Designing a three-helix minibinder against a desulfoferrodoxin iron-binding domain

The most distinctive residue of this site is a histidine on the edge of the target's surface patch, the only strand residue in a site otherwise built from helices and loops. The target is the desulfoferrodoxin ferrous iron-binding domain-containing protein from Methermicoccus shengliensis, and the binder is a minibinder of 94 residues. The structures and the binding effects described here all come from computation; none were measured in the laboratory.

Target sequence: MVDAVLKKVNRPTGELNDFQKKHIPVIDAPERVRADEAFEVSVTVGEWVKHPNELGHFIEWIELYCGDVLLTRADLGPVLADPKVVFRIRLDESGTLRAVAKCNLHGVWESTKEIAVE
Starting binder sequence: GRLKRFLDEIFDELEAFLEEAIREKEAGLPINRREMVRLMNNLMDRLGKYRDFEAVKDLEKYLNELDDDIGRMSARELREMLRRARRLRRKARR

Here is the predicted structure of the unmutated complex.
């Protein structure tokens, strides 16, 4: 039997507990960017409440999307790679950045941030 | 009432898990990681309904600490966690 947390992408809202806070990816990006000009987006898991980073309990990967389009992905080794990644991307229209991260024990977690393209 | 019965069920599951984990550690066996994950995922989903209660907040914090550290806990440390769980249970019954 597979737990519900493992069967879905977790998108908790409202007041979060520590378990949710340590898993929710945090997007740091400009609110506004120029079309076709490169900019940086950082995604951190464990920003608010630290996530373990051990051989048996760690963040496996972080993906960044705009809408449904996968832009980039980082695969993380346990222990030696902390779950903070800086991506350099370009956009040509406004949209919703979606950061998606996987904990090897507690499933897949997502957050979003709106970004305006001028 | 409903909260008390709910919390009793949760503590029953938690204490049973910890008692078995202690036996496994003393026998040189690994902790049942699947059971820990099941416990964590299940309980966090259910506790949200009662989040305003102090006993629930205390239990969430306890469970998160256990989840974070259990992979490196000794039998002695697990026994301390069991004692902490029992203290939380007694506090919740008041």

The histidine is H106 of the target. Around it lie the target's loop residues D3, N104 and L105, its helix residues V5, F19 and K22, and a further loop that includes K50, P52, E54 and G56. The site is therefore mixed: a few greasy patches (F19, L105, V5), one prominent positive charge (K22), and several polar or acidic positions (D3, N17, D18, E54).

The starting binder meets this surface with its second and third helices. On helix 2, R33 hydrogen-bonds to the backbone of G56, V37 packs against L105, R38 against D3, and M40 against F19 and H106. N41 touches D3 and V5 and hydrogen-bonds to H106, while M44 rests on F19. On helix 3, E60 hydrogen-bonds to N17, and N64 contacts D18 and K22. D67 and D68 both form salt bridges with K22; D67 also hydrogen-bonds to H106, and D68 touches P52. R72 pairs with E54. This starting design is the first current lead, and each candidate below is compared with whichever design holds that place at the time.

The first candidate carries two mutations, N41G on helix 2 and E60Q on helix 3. Together they are expected to reduce affinity. In the current lead, N41 sits against D3 and V5 and hydrogen-bonds to H106, and E60 bonds to N17. Glycine has no side chain with which to keep the first set of contacts, which probably contributes. Glutamine is about the size of glutamate but lacks its charge, and how much that matters cannot be separated here. The model does not place this variant confidently, so its new contacts are unknown. The starting design stays the lead.

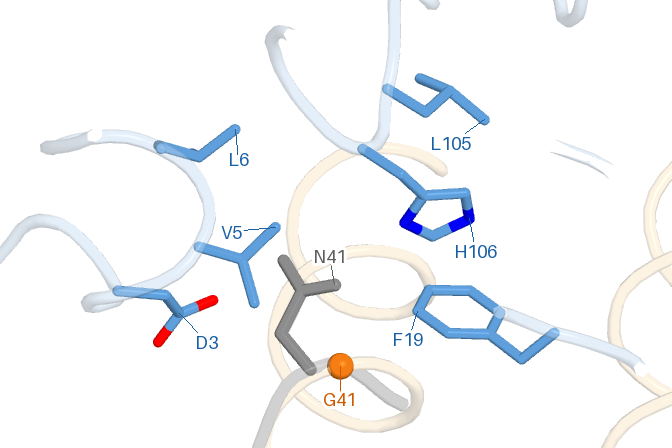
Close-up of N41G, with the old side chain in gray, the new one in orange and target residues D3, V5, L6, F19, L105 and H106 in blue, the variant laid onto the earlier design's pose. Dashes in these pictures mark polar contacts in a single prediction; the description keeps to bonds found in a majority of the models.

Next comes E60R, alone, on helix 3. This mutation is expected to reduce affinity. The glutamate it replaces contacts N17 and hydrogen-bonds to it. Arginine is longer and carries the opposite charge, so it probably cannot take over the same role in the same space. That is an inference, because the variant again has no reliable predicted placement. The current lead is unchanged.

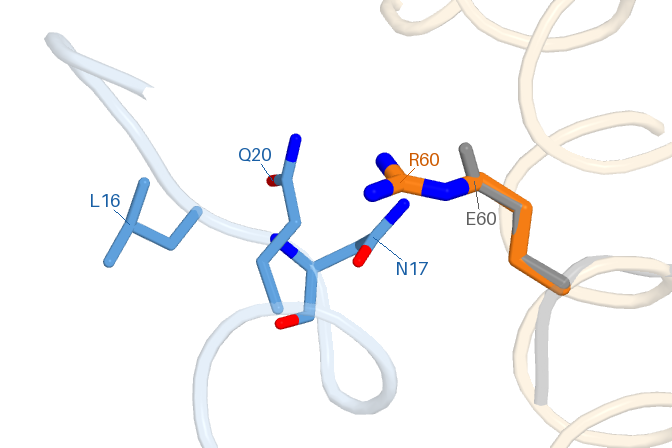
Close-up of E60R near target residues L16, N17 and Q20, the variant laid onto the earlier design's pose.

The third candidate pairs E60F with D68R, both on helix 3. Reduced affinity is expected for the pair. E60 offers its hydrogen bond to N17, and D68 offers a salt bridge to K22 along with contact to P52. Arginine at 68 would set a positive charge near the positive K22, a likely source of repulsion, while phenylalanine at 60 cannot hydrogen-bond through its side chain. The model gives no dependable pose, and the two mutations cannot be told apart. The starting design remains the lead.

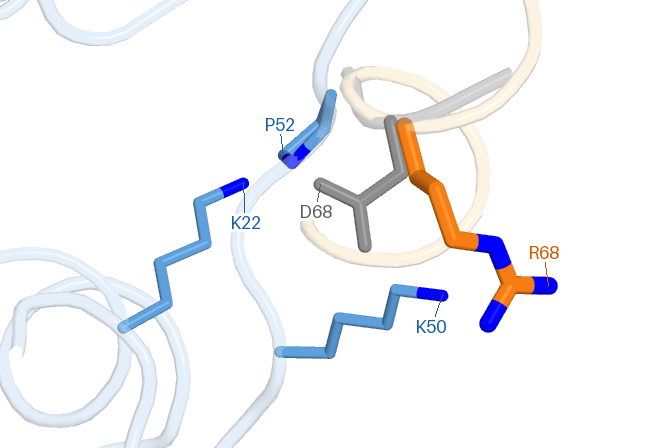
Close-up of D68R near target residues K22, K50 and P52, the variant laid onto the earlier design's pose.

N64R changes the middle of helix 3, and it too is expected to reduce affinity. In the current lead, N64 lies against D18 and K22 and hydrogen-bonds to K22. Asparagine is small and neutral, so it can sit beside a lysine without a clash of charge. Arginine is bulky and positive, and repulsion from K22 is the simplest likely reason for the loss, even though the acidic D18 is also close by. How the arginine would actually settle is left uncertain by the model. The lead does not change.

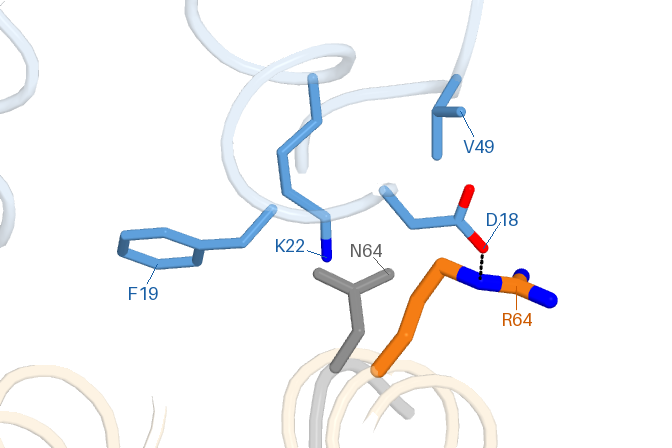
Close-up of N64R near target residues D18, F19, K22 and V49.

At the start of helix 2, the mutation R33H is expected to leave affinity about the same. R33 hydrogen-bonds to the backbone of G56 in the current lead, and H33 makes no lasting contact with the target. Losing that bond without a visible cost suggests that it contributes little in this setting. With no gain to carry forward, the design keeps its arginine.

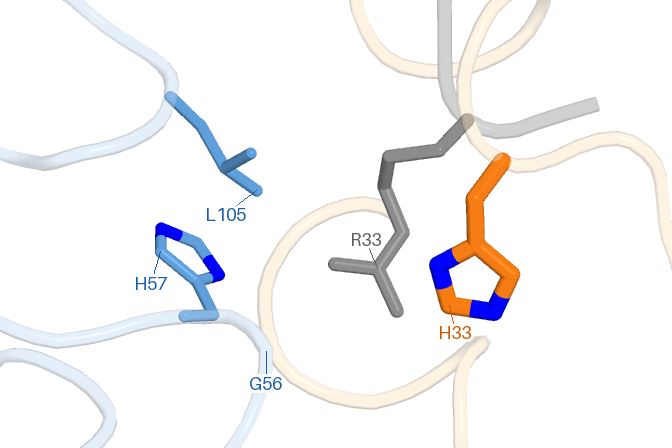
Close-up of R33H near target residues G56, H57 and L105.

Two conservative mutations follow together: R33K on helix 2 and D68E on helix 3. Each keeps the charge of the residue it replaces, yet the pair is expected to reduce affinity. R33 had its bond to the G56 backbone, and D68 had its salt bridge to K22 and its contact with P52. Glutamate is one carbon longer than aspartate, and the extra length may fit poorly near P52, but the two mutations were made at once and no confident pose shows what either does. The lead stays as it was.

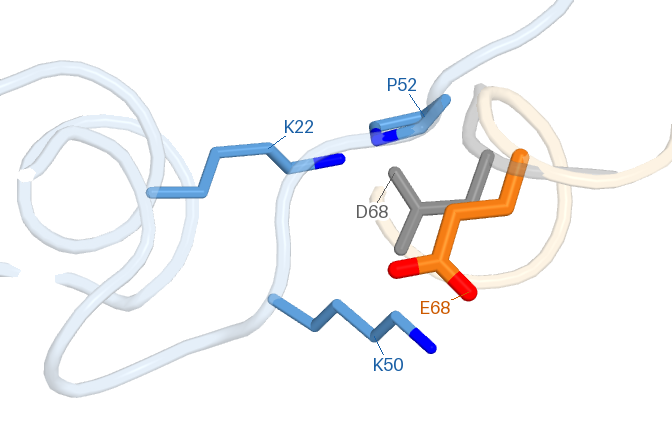
Close-up of D68E near target residues K22, K50 and P52.

D68S returns to the same helix 3 position with a single mutation, and it is expected to enhance affinity. The aspartate's salt bridge to K22 becomes a hydrogen bond from S68 to K22, and the contact with P52 is kept. Serine is small, polar and uncharged, so it probably holds on to the useful contacts without needing the charge, especially as D67 next to it still pairs with K22. Elsewhere, N64 gains contact with F19, while R33 loses its bond to the G56 backbone. D68S is carried forward, and the design that contains it becomes the current lead.

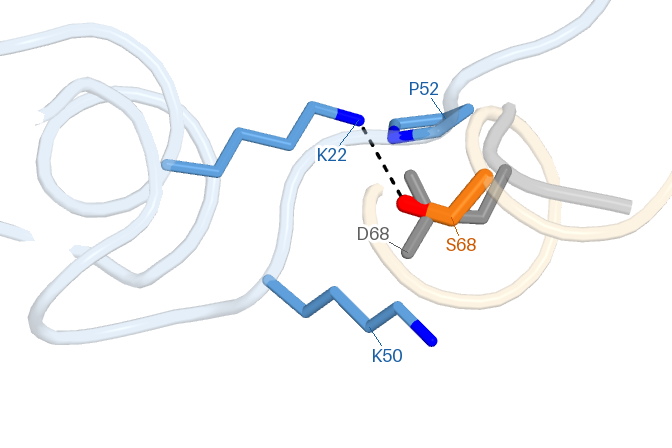
Close-up of D68S near target residues K22, K50 and P52.

R33A now tests helix 2 in the new lead, and it is expected to reduce affinity. Here R33 makes only slight contact with E54, H57 and L105, so the listed contacts do not fully explain the loss. One plausible reason is that alanine removes both the length and the positive charge that arginine holds near the acidic E54. The variant's own pose is not confident. R33 stays, and the lead with S68 stands.

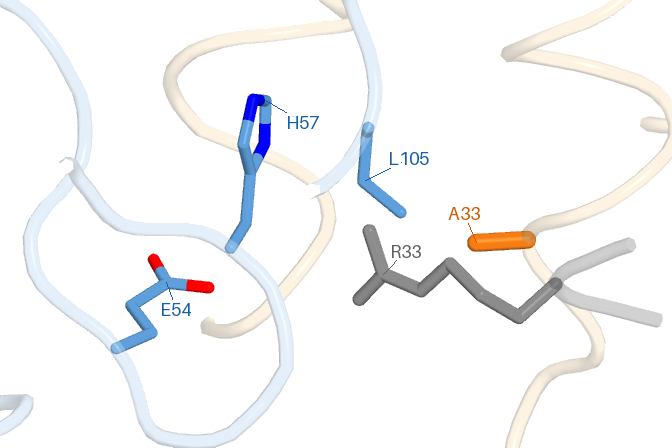
Close-up of R33A near target residues E54, H57 and L105.

D45S, further along helix 2, is expected to make no real difference to affinity. D45 only grazes A4 of the target, and S45 has no stable contact at all. A residue with so little to do at the interface has little to lose, which fits the result. The mutation is not carried forward.

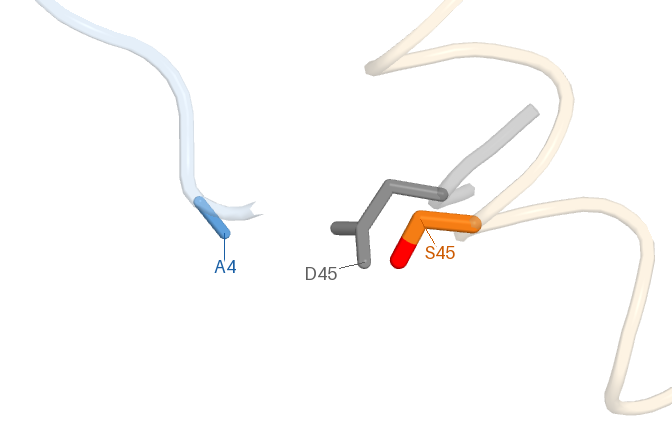
Close-up of D45S near target residue A4.

R51T falls in the loop between helices 2 and 3. Affinity is expected to hold about level. R51 has only a slight contact with T13, and T51 has no steady one. R72, on helix 3, gains contact with E54, but that does not show up as a clear benefit. The current lead keeps R51.

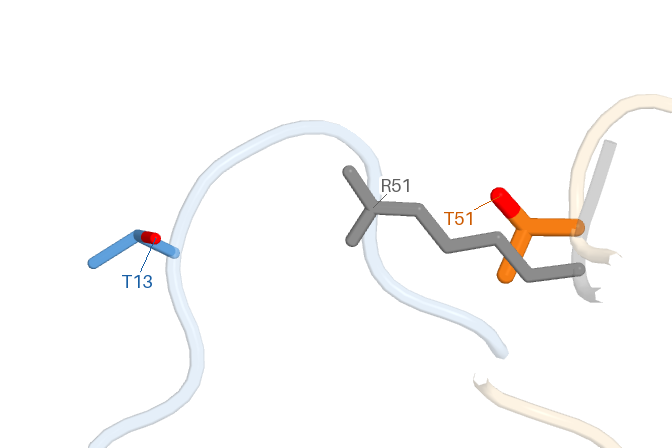
Close-up of R51T near target residue T13.

The next candidate returns to helix 2 with N41M, which is expected to reduce affinity by a large margin. In the current lead, N41 touches D3 and hydrogen-bonds both to the backbone of L105 and to H106. Methionine is close to asparagine in reach but is nonpolar, so it cannot make those hydrogen bonds, and their loss is the likely reason. The model offers no trustworthy pose for M41. The lead is unchanged.

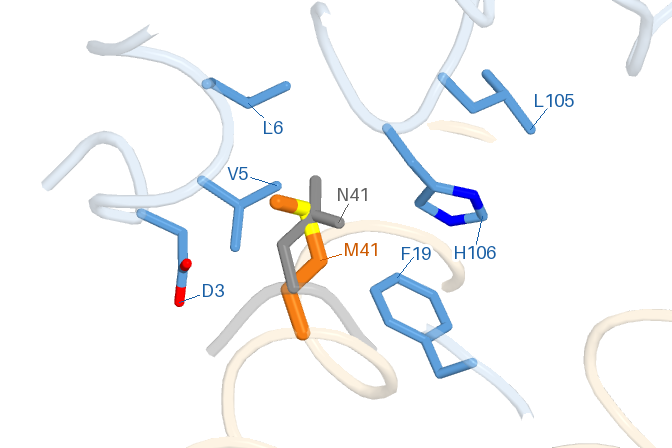
Close-up of N41M near target residues D3, V5, L6, F19, L105 and H106.

N41Y and D67Y are then made together, one on helix 2 and the other on helix 3. A large reduction in affinity is expected. N41 has the contacts just described, and D67 forms a salt bridge with K22 and a hydrogen bond with H106. Two bulky aromatic rings replace two smaller polar side chains, and the negative charge that pairs with K22 disappears. Both changes probably hurt, but the pair cannot say which hurts more, and the pose is uncertain. Neither is kept.

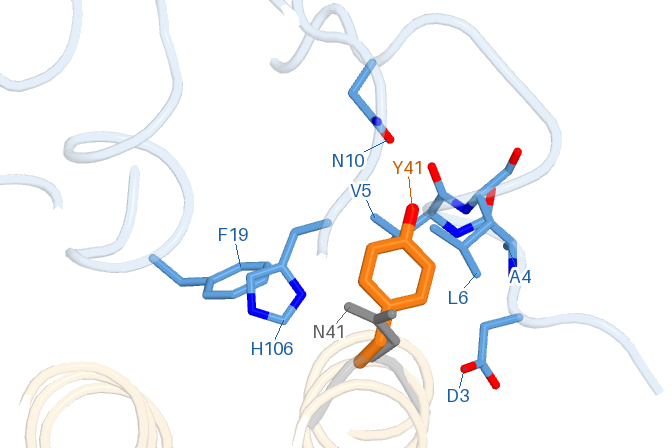
Close-up of N41Y near target residues D3, A4, V5, L6, N10, F19 and H106, the variant laid onto the earlier design's pose.

N41K tries a charged side chain at the same helix 2 position, and affinity is again expected to fall sharply. Lysine is polar and could in principle hydrogen-bond, and the acidic D3 is nearby, so polarity alone is not enough. Its long, flexible, charged chain probably does not fit where the compact asparagine reaches D3, L105 and H106 at once. The model cannot place it with confidence. The lead still has N41.

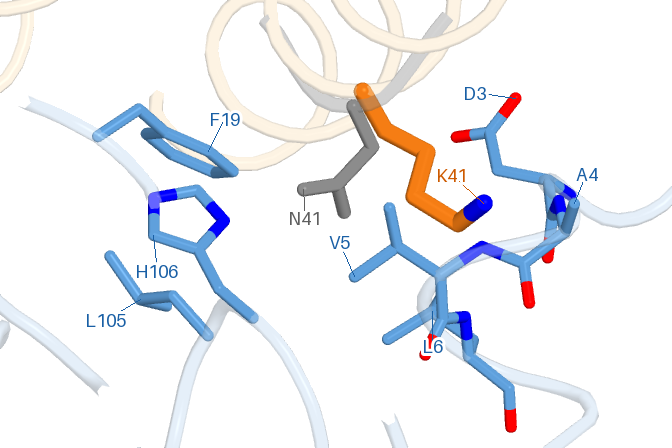
Close-up of N41K near target residues D3, A4, V5, L6, F19, L105 and H106, the variant laid onto the earlier design's pose.

R51D puts an acid in the loop where arginine stood, a reversal of charge. No clear change in affinity is expected. R51 had only a slight contact with T13, and D51 has none that lasts. V37 gains contact with H106, again without a clear effect. A position that tolerates both threonine and aspartate seems to matter little in this version of the design. The lead stays.

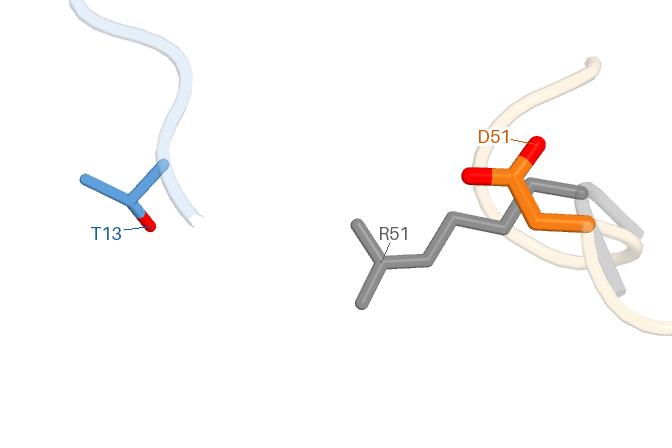
Close-up of R51D near target residue T13.

D12N on helix 1 and M40V on helix 2 are made together, and the pair is expected to enhance affinity. N12, like D12 before it, has no steady contact with the target. M40 has only a slight contact with H106 in the current lead, whereas V40 packs against F19. Valine is shorter and more rigid than methionine, and its contact with the greasy F19 is a plausible source of the gain, but no single-mutation variant confirms it, so D12N may share the credit. Both mutations are carried forward, and the lead now holds N12, V40 and S68.

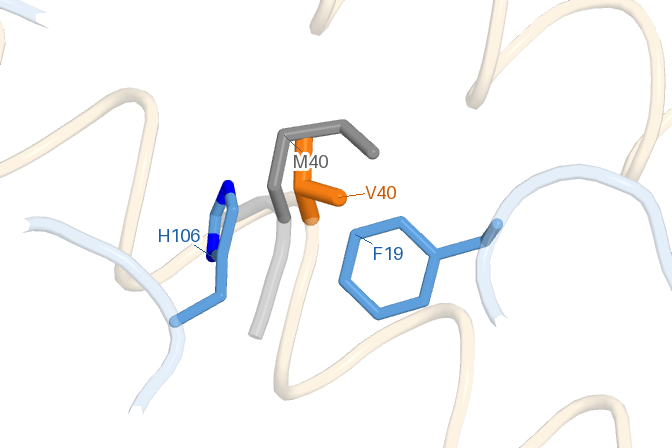
Close-up of M40V near target residues F19 and H106.

V37A, also on helix 2, trims a side chain in that lead. It is expected to enhance affinity by a large margin. V37 packs against L105, and A37 packs against L105 as well, so the listed contacts do not explain the size of the gain. Alanine is smaller and still nonpolar, and it may simply fit more comfortably beside L105. The mutation is carried forward.

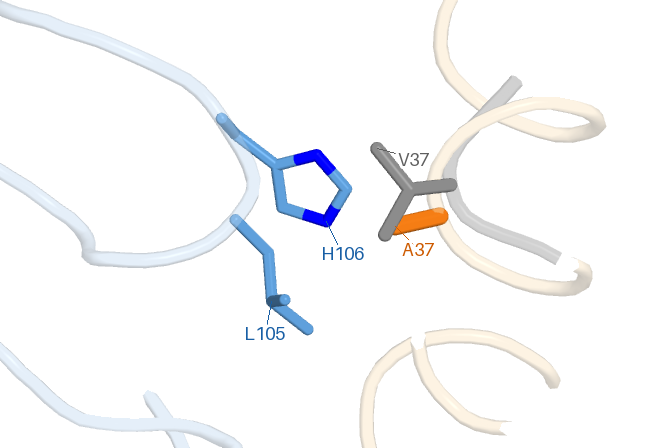
Close-up of V37A near target residues L105 and H106.

That design, with D12N, V37A, M40V and D68S, is the overall best, and its affinity is predicted to be far better than that of the starting design.

Final binder sequence: GRLKRFLDEIFNELEAFLEEAIREKEAGLPINRREMARLVNNLMDRLGKYRDFEAVKDLEKYLNELDSDIGRMSARELREMLRRARRLRRKARR

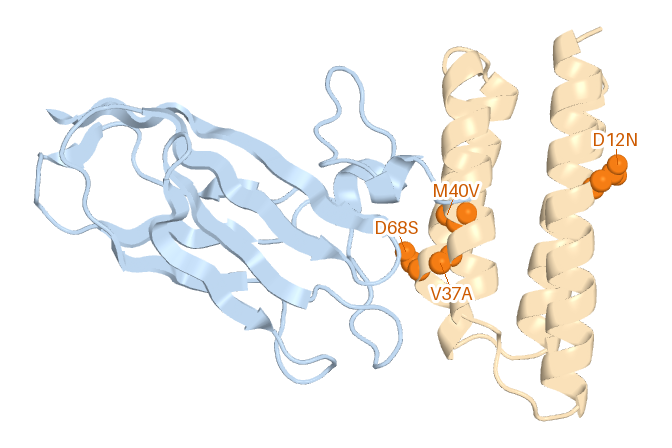
The whole final complex, with the target in pale blue, the binder in pale orange, and the side chains that differ from the start as orange spheres.

In the final model, N41 hydrogen-bonds to D3, H106 and the backbone of L105. R33 and R72 both form salt bridges with E54, D67 still joins K22 and H106, and K61 pairs with D18. R51 now bonds to Q20 and to the backbone of E15, contacts absent when its replacements were tried, so that earlier tolerance may no longer hold.

What this target wants from a binder, as far as the predictions favor anything, is a compact polar side chain facing H106, D3 and L105. Asparagine at 41 fills that role. Methionine and lysine there were each predicted to be much worse, and glycine and tyrosine also fared badly, though each came with a second mutation. Near K22, the predictions favor small polar or acidic side chains: serine at 68, asparagine at 64 and, from its contacts, aspartate at 67. Arginine at 64 is unfavorable, and arginine at 68 is suspect, though tested only in a pair. Opposite N17, glutamate at 60 is the better-supported choice, since arginine alone was predicted to be worse. Beside L105, a small nonpolar residue such as alanine at 37 is strongly favored, and valine at 40 suits F19, with the doubt that D12N came along with it. Near E54, an arginine at 33 is preferable to alanine, although histidine looked equivalent in the starting design. The changes to avoid are extra positive charge close to K22, and greasy, bulky or long charged side chains in place of N41.